Scientist: The target is a DUF4065 domain-containing protein from Leptospira, and the binder is a nanobody.
Target sequence: MELNTQQSYFPYDKQKAIEAVSFFLEQVPEKKLAIITIVKLLYFSEREYLINNGEPLFGEELYSLPFGPVVSKTYDIIKSQEKLEKDVQLRKHFARVENFLILKKEFPISRLSRFELRHLKSIFEKFGHYTVAQLMDYCHDKDLTPEWKDPGNSRIPIYHGDLLRVWKVSNEDIKEIAALGDVYHEIEDFQNLSSVS
Starting nanobody sequence: QVQLVESGGGLVQAGGSLRLSCAASGRTNSIKRNGWFRQAPGKERESVAAIYTLTGGTHYADSVKGRFTISRDNSKNTVYLQMNSLKPEDTAVYYCAATRNVIPRSAEEYDYWGQGTQVTVSS

The two are predicted to dock like this:
Amino acid sequence: MELNTQQSYFPYDKQKAIEAVSFFLEQVPEKKLAIITIVKLLYFSEREYLINNGEPLFGEELYSLPFGPVVSKTYDIIKSQEKLEKDVQLRKHFARVENFLILKKEFPISRLSRFELRHLKSIFEKFGHYTVAQLMDYCHDKDLTPEWKDPGNSRIPIYHGDLLRVWKVSNEDIKEIAALGDVYHEIEDFQNLSSVS
Amino acid sequence: QVQLVESGGGLVQAGGSLRLSCAASGRTNSIKRNGWFRQAPGKERESVAAIYTLTGGTHYADSVKGRFTISRDNSKNTVYLQMNSLKPEDTAVYYCAATRNVIPRSAEEYDYWGQGTQVTVSS
């Protein structure tokens, strides 16, 4: 069968995720960041938004890796030179050089709200200047990142329900957040403007 | 920029019923959760009931489960609290509240508050 049900309650919003990548790159003069730094910034953006507001930011699939938790879908895109080059818009705006992503041209902000951009800015202010070693230490600290489980040489899914529970969201609220995910999927289906009416 | 106005409070005998209303005006389309809170003299404000605007799900304090019902009329931008089988310990000022946050963890995370309506339950 296709996917692990309920790992992510929400549909993935690639457009928001790519806009956030561009936003983070804009925050540094060189417009260049290590890919692992970007995926950690995206991870904490997603985690903090979800556990504090009960709403998705990107609708990401989350995993524990040996070097800490990551967002999976955006990571797969930005780490792959092939995927960056196949997509006309991504190729126009981004390039990978070794373990770094470079912003070639500002990606237009259209899906991220001003509130969501303020959230991303606060995440960047907290973590954007951490070294990779500092980010890894933070991600391995059980008080700061209690949801991370050491996967050895593999990966372990981080389910939205488990993440919310670890961060003390009540079971009643978790059920409602999952139900909200169903609403988001229904809205996405309607907006695709297929023969559904 | 949301204004909330409660009504329906008053004096009632134990075992009786009251229905509180909370009319919302202003920019209400961003509200994700409505709640009723109450505060008795000398006590902290406590959550009584909540309703999630997009799903319609409800949540109640243990002390009121089975007796109180929260509901929302979207066409009137009004939230209700039907209070049945009232007890003297239900005596309090009742406040309606609203927030953009789906999962407010405390009263402090609610963005908008009414001025409150007194409910008094006599023996």
């Amino acid at each position: 069968m296709e996917l692990n049900t309920q790992q992510s309650y929400f549909p993935y919003d690639k457009q928001k995720a790519i806009e956030a990548v561009s936003f983070f790159l804009e925050q540094v003069p060189e417009k260049k960041l290590a890919i692992i730094t970007i995926v950690k910034l995206l991870y904490f953006s997603e985690r903090e938004y979800l556990i504090n507001n009960g709403e998705p930011l990107f609708g990401e699939e989350l995993y524990s890796l040996p070097f800490g938790p990551v967002v999976s879908k955006t990571y797969d895109i930005i780490k792959s030179q092939e995927k960056l080059e196949k997509d006309v818009q991504l190729r126009k705006h981004f390039a990978r050089v070794e373990n770094f992503l470079i912003l070639k041209k500002e990606f237009p902000i259209s899906r991220l709200s001003r509130f969501e951009l303020r959230h991303l800015k606060s995440i960047f202010e907290k973590f954007g200047h951490y070294t990779v070693a500092q980010l890894m230490d933070y991600c391995h600290d059980k008080d700061l990142t209690p949801e991370w489980k050491d996967p050895g040489n593999s990966r372990i899914p981080i389910y939205h329900g488990d993440l919310l529970r670890v961060w003390k969201v009540s079971n009643e609220d978790i059920k409602e957040i999952a139900a909200l995910g169903d609403v988001y999927h229904e809205i996405e289906d309607f907006q695709n403007l297929s023969s559904v009416s | 920029q949301v204004q909330l106005v409660e009504s329906g409070g008053g004096l009632v005998q134990a075992g009786g019923s009251l229905r509180l209303s909370c009319a919302a005006s202003g920019r209400t389309n961003s509200i994700k959760r409505n709640g009723w809170f109450r505060q008795a003299p000398g006590k902290e404000r406590e959550s009584v009931a909540a309703i999630y605007t997009l799903t319609g799900g409800t949540h109640y304090a243990d002390s009121v489960k089975g007796r109180f019902t929260i509901s929302r009329d979207n066409s009137k931008n009004t939230v209700y609290l039907q209070m049945n089988s009232l007890k003297p310990e239900d005596t309090a000022v009742y406040y309606c509240a609203a927030t953009r946050n789906v999962i407010p963890r405390s009263a402090e995370e609610y963005d908008y508050w009414g001025q409150g309506t007194q409910v008094t339950v006599s023996s």
Structures and outcomes alike are computed, not measured: each complex is modelled, and binding is judged from how its interface scores.

Scientist: The first round makes two mutations in CDR1, serine 30 to arginine and lysine 32 to arginine. Is the double variant predicted to be the better binder here?

Colleague: Yes, predicted better, so both mutations enter the template. Numbers count straight along each chain. The binder's Lys32 forms a salt bridge with the target's Glu55, and Arg32 keeps it while also resting against the target's Leu180. Residue 30 has no lasting contact before or after. In CDR2, Tyr52 gains contact with the target's Glu172 and Asp173. Arginine's larger charged group probably suits this spot, but the two mutations aren't separated.

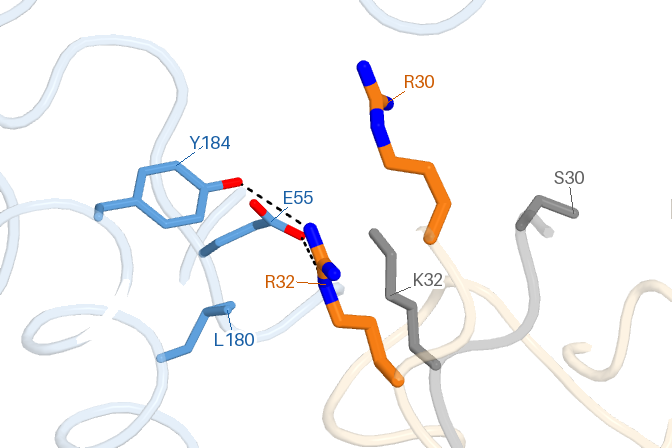
Close-up of serine 30 to arginine and lysine 32 to arginine, with the old side chains gray, the new ones orange, and the target's Glu55, Leu180 and Tyr184 blue. Dashes in these pictures mark polar contacts in a single prediction; the text goes by what most predictions agree on, which may be fewer bonds.

Scientist: Next, tyrosine 52 to tryptophan in CDR2 with valine 102 to threonine in CDR3. How would you categorise the pair: affinity-enhancing, affinity-reducing or affinity-neutral?

Colleague: Affinity-reducing, by prediction, so the template is unchanged. Tyr52 hydrogen-bonds to the target's Asp173 and lies against Glu172, Asp173 and Glu176; Trp52 keeps only the Glu176 contact. Thr102 retains the backbone pairing with the target's Asn53 and adds a hydrogen bond to Glu55. The likelier cost is the lost polar link to Asp173, though the mutations came together.

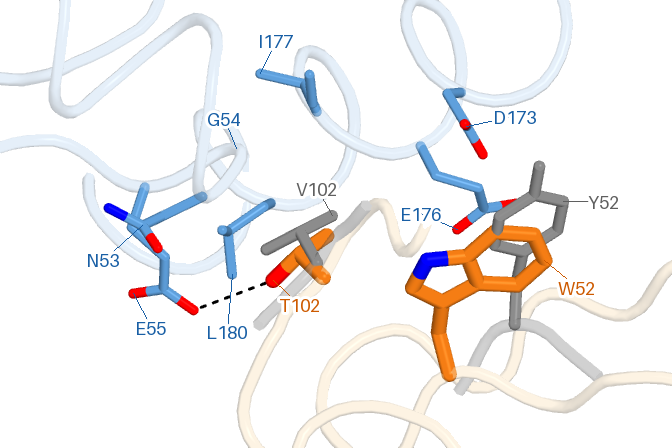
Close-up of tyrosine 52 to tryptophan and valine 102 to threonine, with the target's Asn53, Gly54, Glu55, Asp173, Glu176, Ile177 and Leu180.

Scientist: Now tyrosine 52 to methionine and threonine 55 to histidine, both in CDR2. Choose one label: beneficial, detrimental or neutral.

Colleague: Detrimental, and the predicted drop is large. Met52 still touches the target's Glu172 and Glu176 but has no hydrogen bond to Asp173. His55 keeps Thr55's hydrogen bonding to Glu176 and adds one to Glu172, so the contacts at 55 look richer, not poorer. Methionine's inability to replace tyrosine's polar contact may contribute, but the pair can't be untangled. The template carries on without them.

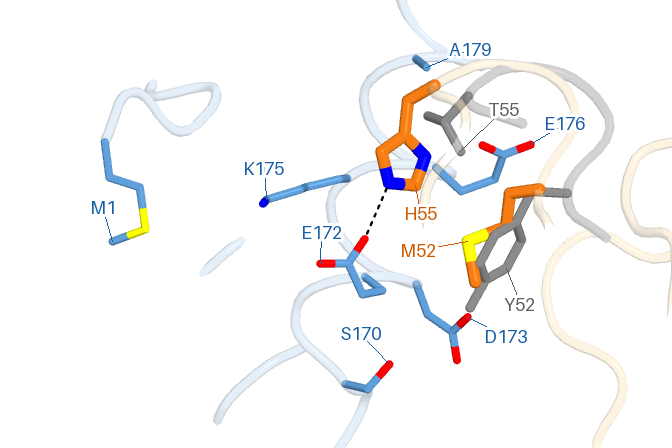
Close-up of threonine 55 to histidine and tyrosine 52 to methionine, with the target's Met1, Ser170, Glu172, Asp173, Lys175, Glu176 and Ala179.

Scientist: A single mutation in CDR2, threonine 53 to alanine. Is it deleterious to binding of the target?

Colleague: No, it is predicted to be neutral, and it isn't adopted. Residue 53 reaches the target's Glu176 through its backbone, and Ala53 keeps that hydrogen bond. That probably explains why the side chain matters little. Some contacts made by Arg32 and Asn101 disappear from the model, without a visible penalty overall.

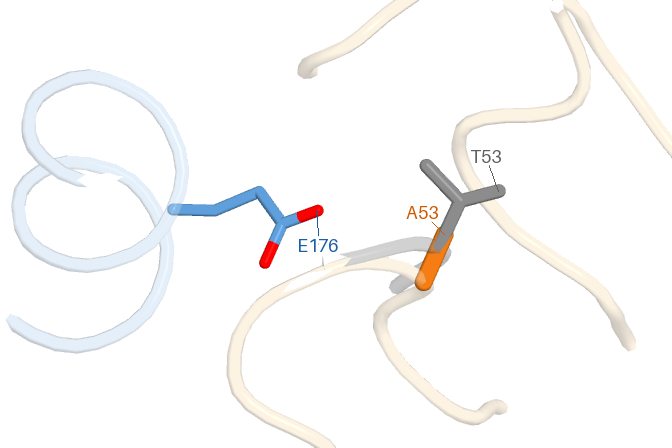
Close-up of threonine 53 to alanine, with the target's Glu176.

Scientist: Moving to CDR3, arginine 105 to tyrosine. Is this variant predicted to be the better binder here?

Colleague: No, predicted far worse. The side chain of Arg105 hydrogen-bonds to the backbone of the target's Ile51. The model can't place Tyr105 reliably, so its contacts shouldn't be read closely. Tyrosine lacks arginine's charge and reach, which may be why it fails as a substitute. Arg105 stays in the template.

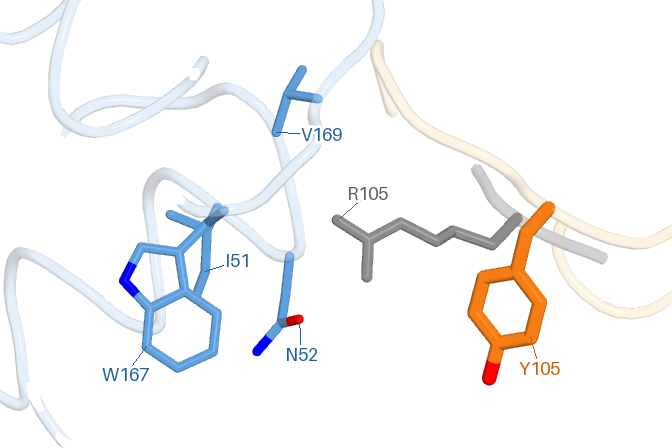
Close-up of arginine 105 to tyrosine, with the target's Ile51, Asn52, Trp167 and Val169.

Scientist: Then arginine 33 to methionine in CDR1 with tyrosine 52 to serine in CDR2. Affinity-enhancing, affinity-reducing or affinity-neutral?

Colleague: Affinity-reducing, with a large predicted loss. Arg33 has a salt bridge to the target's Asp173, while Met33 makes no lasting contact. Ser52 gives up Tyr52's contacts with Glu172 and Asp173 and finds only a hydrogen bond to Glu176. Together the mutations remove both side-chain links to an acidic residue, a plausible reason for the drop, though neither can be blamed alone. Both are dropped.

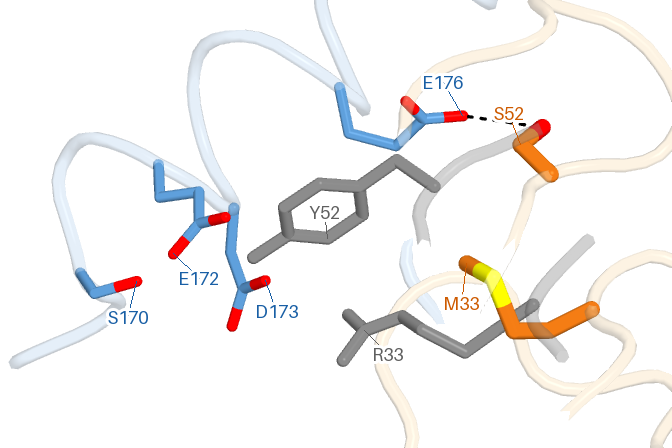
Close-up of tyrosine 52 to serine and arginine 33 to methionine, with the target's Ser170, Glu172, Asp173 and Glu176.

Scientist: Arginine 32 to valine in CDR1, plus valine 102 to tyrosine in CDR3. Beneficial, detrimental or neutral?

Colleague: Detrimental, again by a wide predicted margin. Val32 loses the salt bridge to the target's Glu55 and makes only slight contact there. Tyr102 keeps the backbone pairing with Asn53 and gains contact with Ile177 and Leu180, so that side of the interface actually grows. Valine's lack of charge opposite Glu55 may hurt, but the contacts don't fully explain so large a fall. The template stands.

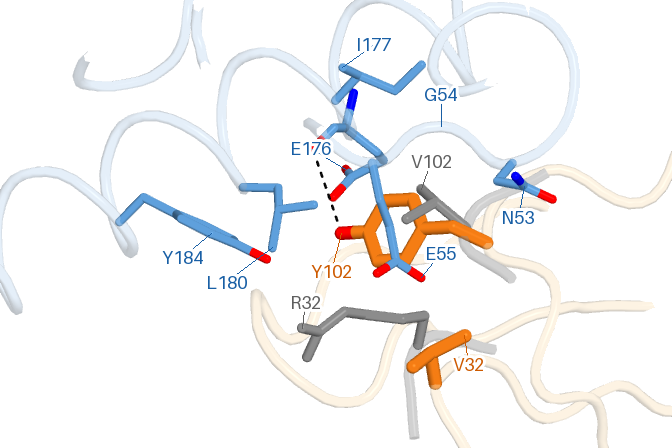
Close-up of valine 102 to tyrosine and arginine 32 to valine, with the target's Asn53, Gly54, Glu55, Glu176, Ile177, Leu180 and Tyr184.

Scientist: Back in CDR2, leucine 54 to arginine and glycine 57 to aspartate. Is the pair deleterious to binding of the target?

Colleague: Yes, strongly deleterious according to the prediction. Leu54 nestles among the target's Glu176, Ala179, Leu180 and Val183; Arg54 keeps Glu176 and Val183 but loses Ala179 and Leu180. Asp57 forms a new salt bridge with Lys175, which doesn't rescue the design. A charged side chain is probably a poor match for this greasy patch. Neither mutation is kept.

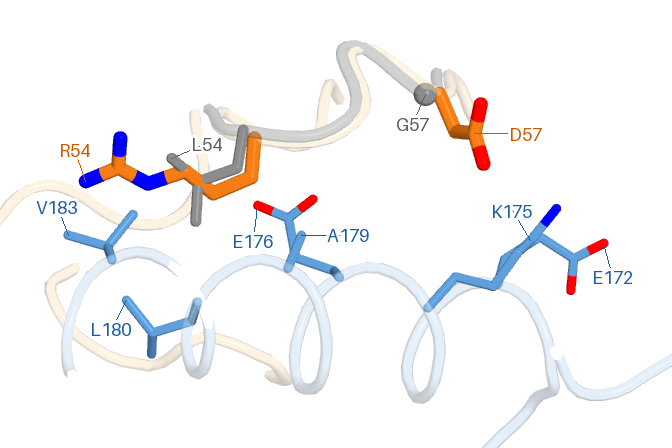
Close-up of leucine 54 to arginine and glycine 57 to aspartate, with the target's Glu172, Lys175, Glu176, Ala179, Leu180 and Val183.

Scientist: Asparagine 34 to threonine in CDR1, with tyrosine 52 to arginine in CDR2. Is this variant predicted to be the better binder here?

Colleague: Yes, predicted better, and both mutations join the template. Residue 34 has no lasting target contact either way. At 52, arginine swaps tyrosine's hydrogen bond to the target's Asp173 for a salt bridge, and still lies against Glu172 and Glu176. A positive charge facing three acidic residues is a likely benefit, though threonine 34 came along with it. Arg32's bridge to Glu55 is absent from this model.

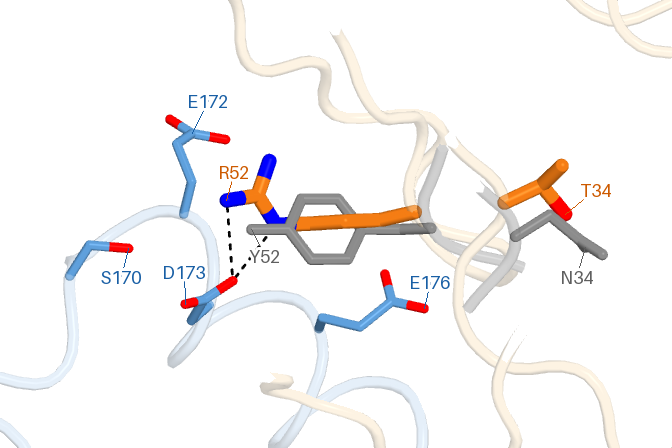
Close-up of tyrosine 52 to arginine and asparagine 34 to threonine, with the target's Ser170, Glu172, Asp173 and Glu176.

Scientist: On that updated template, leucine 54 to asparagine alone. How do you categorise it: affinity-enhancing, affinity-reducing or affinity-neutral?

Colleague: Affinity-reducing, with a large predicted penalty. Leu54 fills the patch formed by the target's Ala179, Leu180 and Val183, beside Glu176. Asn54 has no reliable modelled placement, so its new contacts are unknown. Its polar side chain is probably ill suited to that oily surface. Leu54 remains.

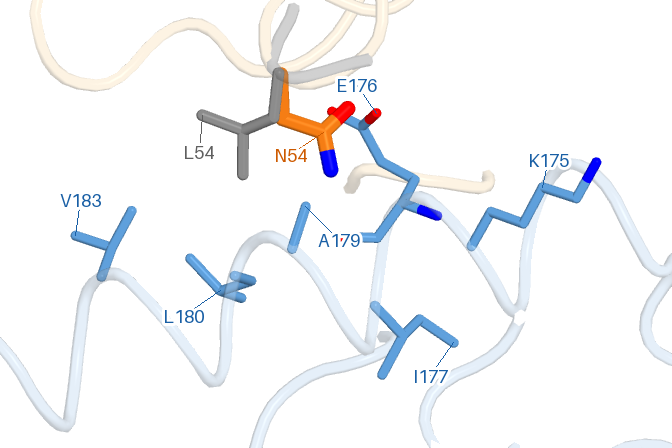
Leucine 54 to asparagine, the variant laid onto the earlier design's pose, with the target's Lys175, Glu176, Ile177, Ala179, Leu180 and Val183.

Scientist: Arginine 52 back to tyrosine, with valine 102 to isoleucine in CDR3. Beneficial, detrimental or neutral?

Colleague: Detrimental, by prediction. Tyr52 recovers its hydrogen bonding to the target's Asp173 but not the salt bridge. Ile102 loses the backbone pairing with Asn53 and shifts its contacts to Glu176, Ile177 and Leu180. Losing the charge pair at 52 is one plausible reason; the change at 102 is another. Arg52 and Val102 stay.

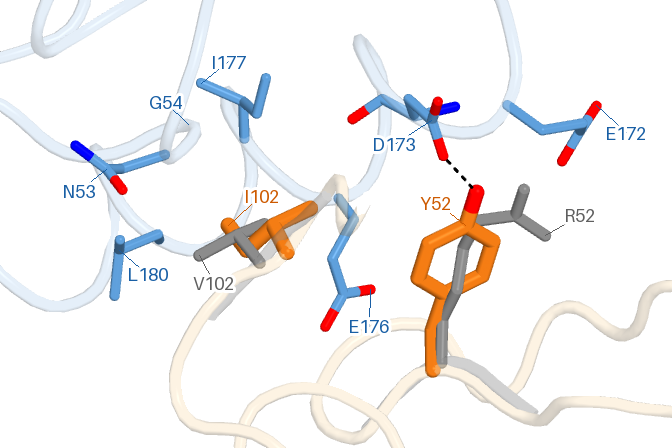
Close-up of valine 102 to isoleucine and arginine 52 to tyrosine, with the target's Asn53, Gly54, Glu172, Asp173, Glu176, Ile177 and Leu180.

Scientist: Arginine 32 to leucine in CDR1 and isoleucine 103 to methionine in CDR3. Is the pair deleterious to binding of the target?

Colleague: No, it is predicted to be neutral, so the template is kept. In this template Arg32 makes only slight contact with the target, and Leu32 settles against Leu180. Met103 still touches Asn52, Asn53 and Asp173, losing Gly54 and Ile177 but gaining Val169. One nonpolar side chain replacing another at 103 probably preserves much of the fit, although the two effects could also offset each other.

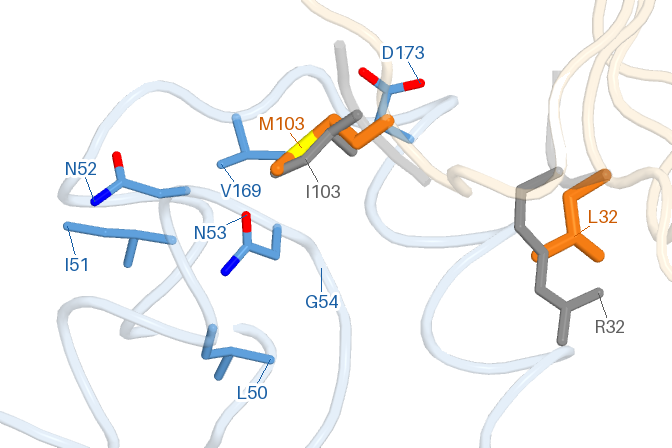
Close-up of isoleucine 103 to methionine and arginine 32 to leucine, with the target's Leu50, Ile51, Asn52, Asn53, Gly54, Val169 and Asp173.

Scientist: Arginine 32 to lysine, on its own. Is this variant predicted to be the better binder here?

Colleague: No, predicted far worse, which is surprising, because Lys32 gains a salt bridge to the target's Glu55. Elsewhere, Arg33 loses its bridge to Asp173 and Arg52 its contact with Glu172. Those losses may matter, but the contacts at 32 itself don't account for the result. Arg32 is retained.

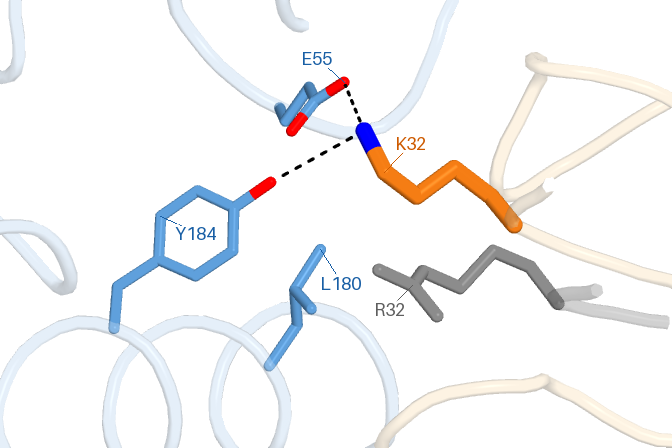
Close-up of arginine 32 to lysine, with the target's Glu55, Leu180 and Tyr184.

Scientist: Threonine 55 to isoleucine in CDR2. Affinity-enhancing, affinity-reducing or affinity-neutral?

Colleague: Affinity-reducing, the prediction says. Ile55 still sits against the target's Lys175 and Glu176 and keeps the backbone hydrogen bond to Glu176. What goes is the hydrogen bond from threonine's side chain to Glu176, which nonpolar isoleucine can't make. That is the likely cost, and the template keeps Thr55.

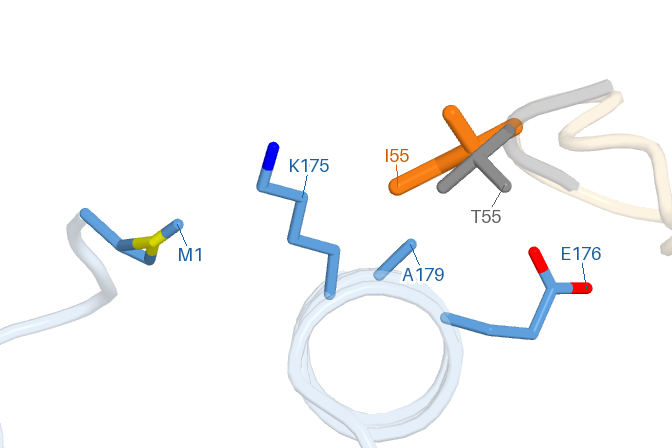
Close-up of threonine 55 to isoleucine, with the target's Met1, Lys175, Glu176 and Ala179.

Scientist: Leucine 54 to asparagine again, now with isoleucine 103 to threonine. Beneficial, detrimental or neutral?

Colleague: Detrimental, with a large predicted loss. Neither new side chain is placed reliably. Ile103 had been touching the target's Asn52, Asn53, Gly54, Asp173 and Ile177. Asparagine 54 already gave a large loss alone, so this round can't show what threonine 103 adds. Both are set aside.

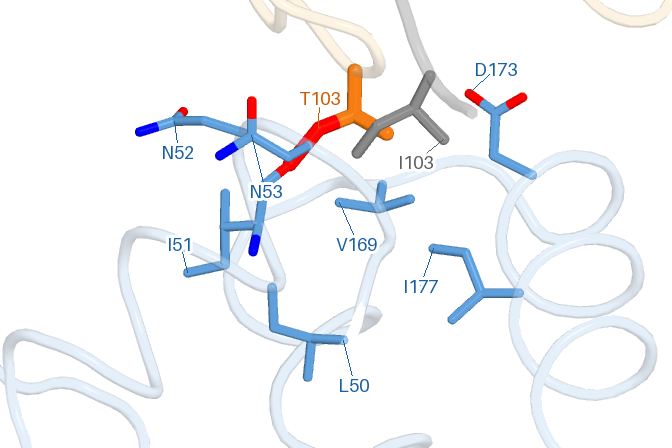
Close-up of isoleucine 103 to threonine, with the target's Leu50, Ile51, Asn52, Asn53, Val169, Asp173 and Ile177.

Scientist: Two smaller residues in CDR2: leucine 54 to alanine and threonine 55 to glycine. Is the pair deleterious to binding of the target?

Colleague: Yes, predicted to be severely deleterious. The model is unsure where Ala54 and Gly55 go. The template's Leu54 covers Ala179, Leu180 and Val183 on the target, and Thr55 hydrogen-bonds to Glu176. Alanine is probably too small to fill the patch, and glycine has no side chain to bond with, but the shares can't be split. The template is untouched.

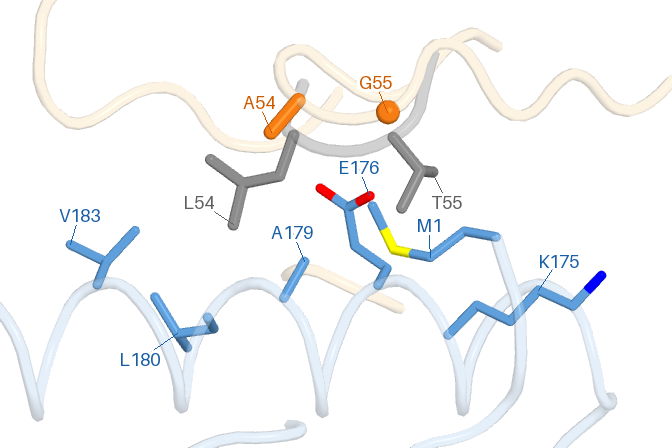
Leucine 54 to alanine and threonine 55 to glycine, the variant laid onto the earlier design's pose, with the target's Met1, Lys175, Glu176, Ala179, Leu180 and Val183.

Scientist: Leucine 54 to phenylalanine, alone. Is this variant predicted to be the better binder here?

Colleague: Yes, predicted better, so phenylalanine 54 goes into the template. It touches the same target residues as leucine, Glu176, Ala179, Leu180 and Val183, and keeps the backbone hydrogen bond to Glu176. Its larger aromatic surface probably covers the patch more fully. Arg32's salt bridge to Glu55 and Asn101's hydrogen bond to the backbone of Asn52 also reappear.

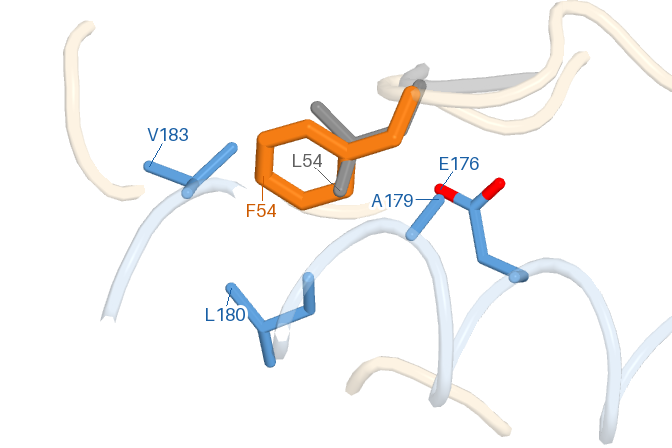
Close-up of leucine 54 to phenylalanine, with the target's Glu176, Ala179, Leu180 and Val183.

Scientist: With Phe54 in place, arginine 33 to aspartate in CDR1 and glycine 56 to asparagine in CDR2. Affinity-enhancing, affinity-reducing or affinity-neutral?

Colleague: Affinity-reducing, by a large predicted margin. Arg33's salt bridge to the target's Asp173 disappears, and Asp33 makes no lasting contact. Gly56 had only a slight contact with Glu176, which Asn56 loses. Putting a negative charge near an acidic site is the likelier problem, though the mutations weren't tested apart. Neither is adopted.

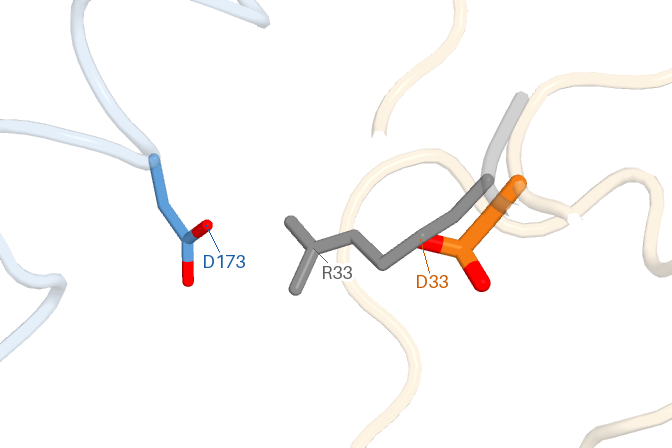
Close-up of arginine 33 to aspartate, with the target's Asp173.

Scientist: Which design finishes as the best?

Colleague: The template with phenylalanine 54. It carries serine 30 to arginine, lysine 32 to arginine, asparagine 34 to threonine, tyrosine 52 to arginine and leucine 54 to phenylalanine, and is predicted to be far better than the start.
Final nanobody sequence: QVQLVESGGGLVQAGGSLRLSCAASGRTNRIRRTGWFRQAPGKERESVAAIRTFTGGTHYADSVKGRFTISRDNSKNTVYLQMNSLKPEDTAVYYCAATRNVIPRSAEEYDYWGQGTQVTVSS

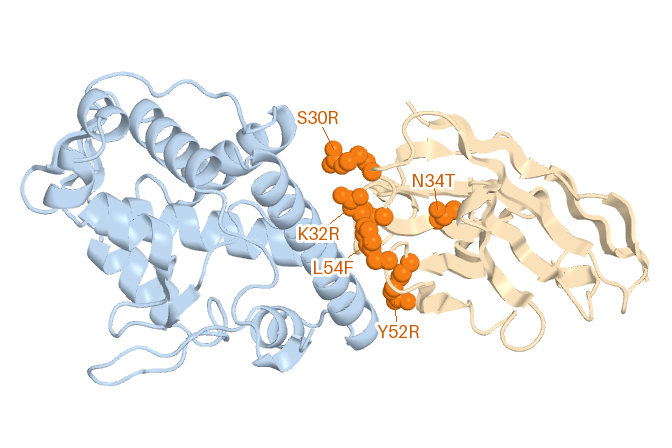
The whole final complex, with the target pale blue, the binder pale orange, and the side chains that differ from the start shown as orange spheres.

Scientist: So what does this target want from a binder?

Colleague: The predictions favor positive charge against the target's acidic helix. Arginine at 33 and 52 pairs with Asp173, and every replacement tried at 33 came with a large loss, though always alongside another mutation. At 52, arginine looks best, tyrosine next; tryptophan, methionine and serine all appeared in weaker pairs.

Position 54 gives the clearest lesson. It needs a large nonpolar side chain over Ala179, Leu180 and Val183: phenylalanine beats leucine, asparagine alone is far worse, and arginine and alanine fared badly in pairs. Beside it, threonine 55 suits Glu176; isoleucine is worse.

In CDR3, keep arginine 105, since tyrosine is far worse, and a nonpolar residue at 103, where methionine seems tolerable. Valine 102 is the safest choice, as every round that changed it did worse, always with a partner mutation. Position 53 tolerates alanine because its contact comes from the backbone.

Position 32 is less settled. Arginine is favored over lysine, yet leucine appeared in a neutral pair, so the salt bridge to Glu55 can't be the whole story. Above all, avoid acidic residues facing Asp173, and polar, charged or undersized ones at 54.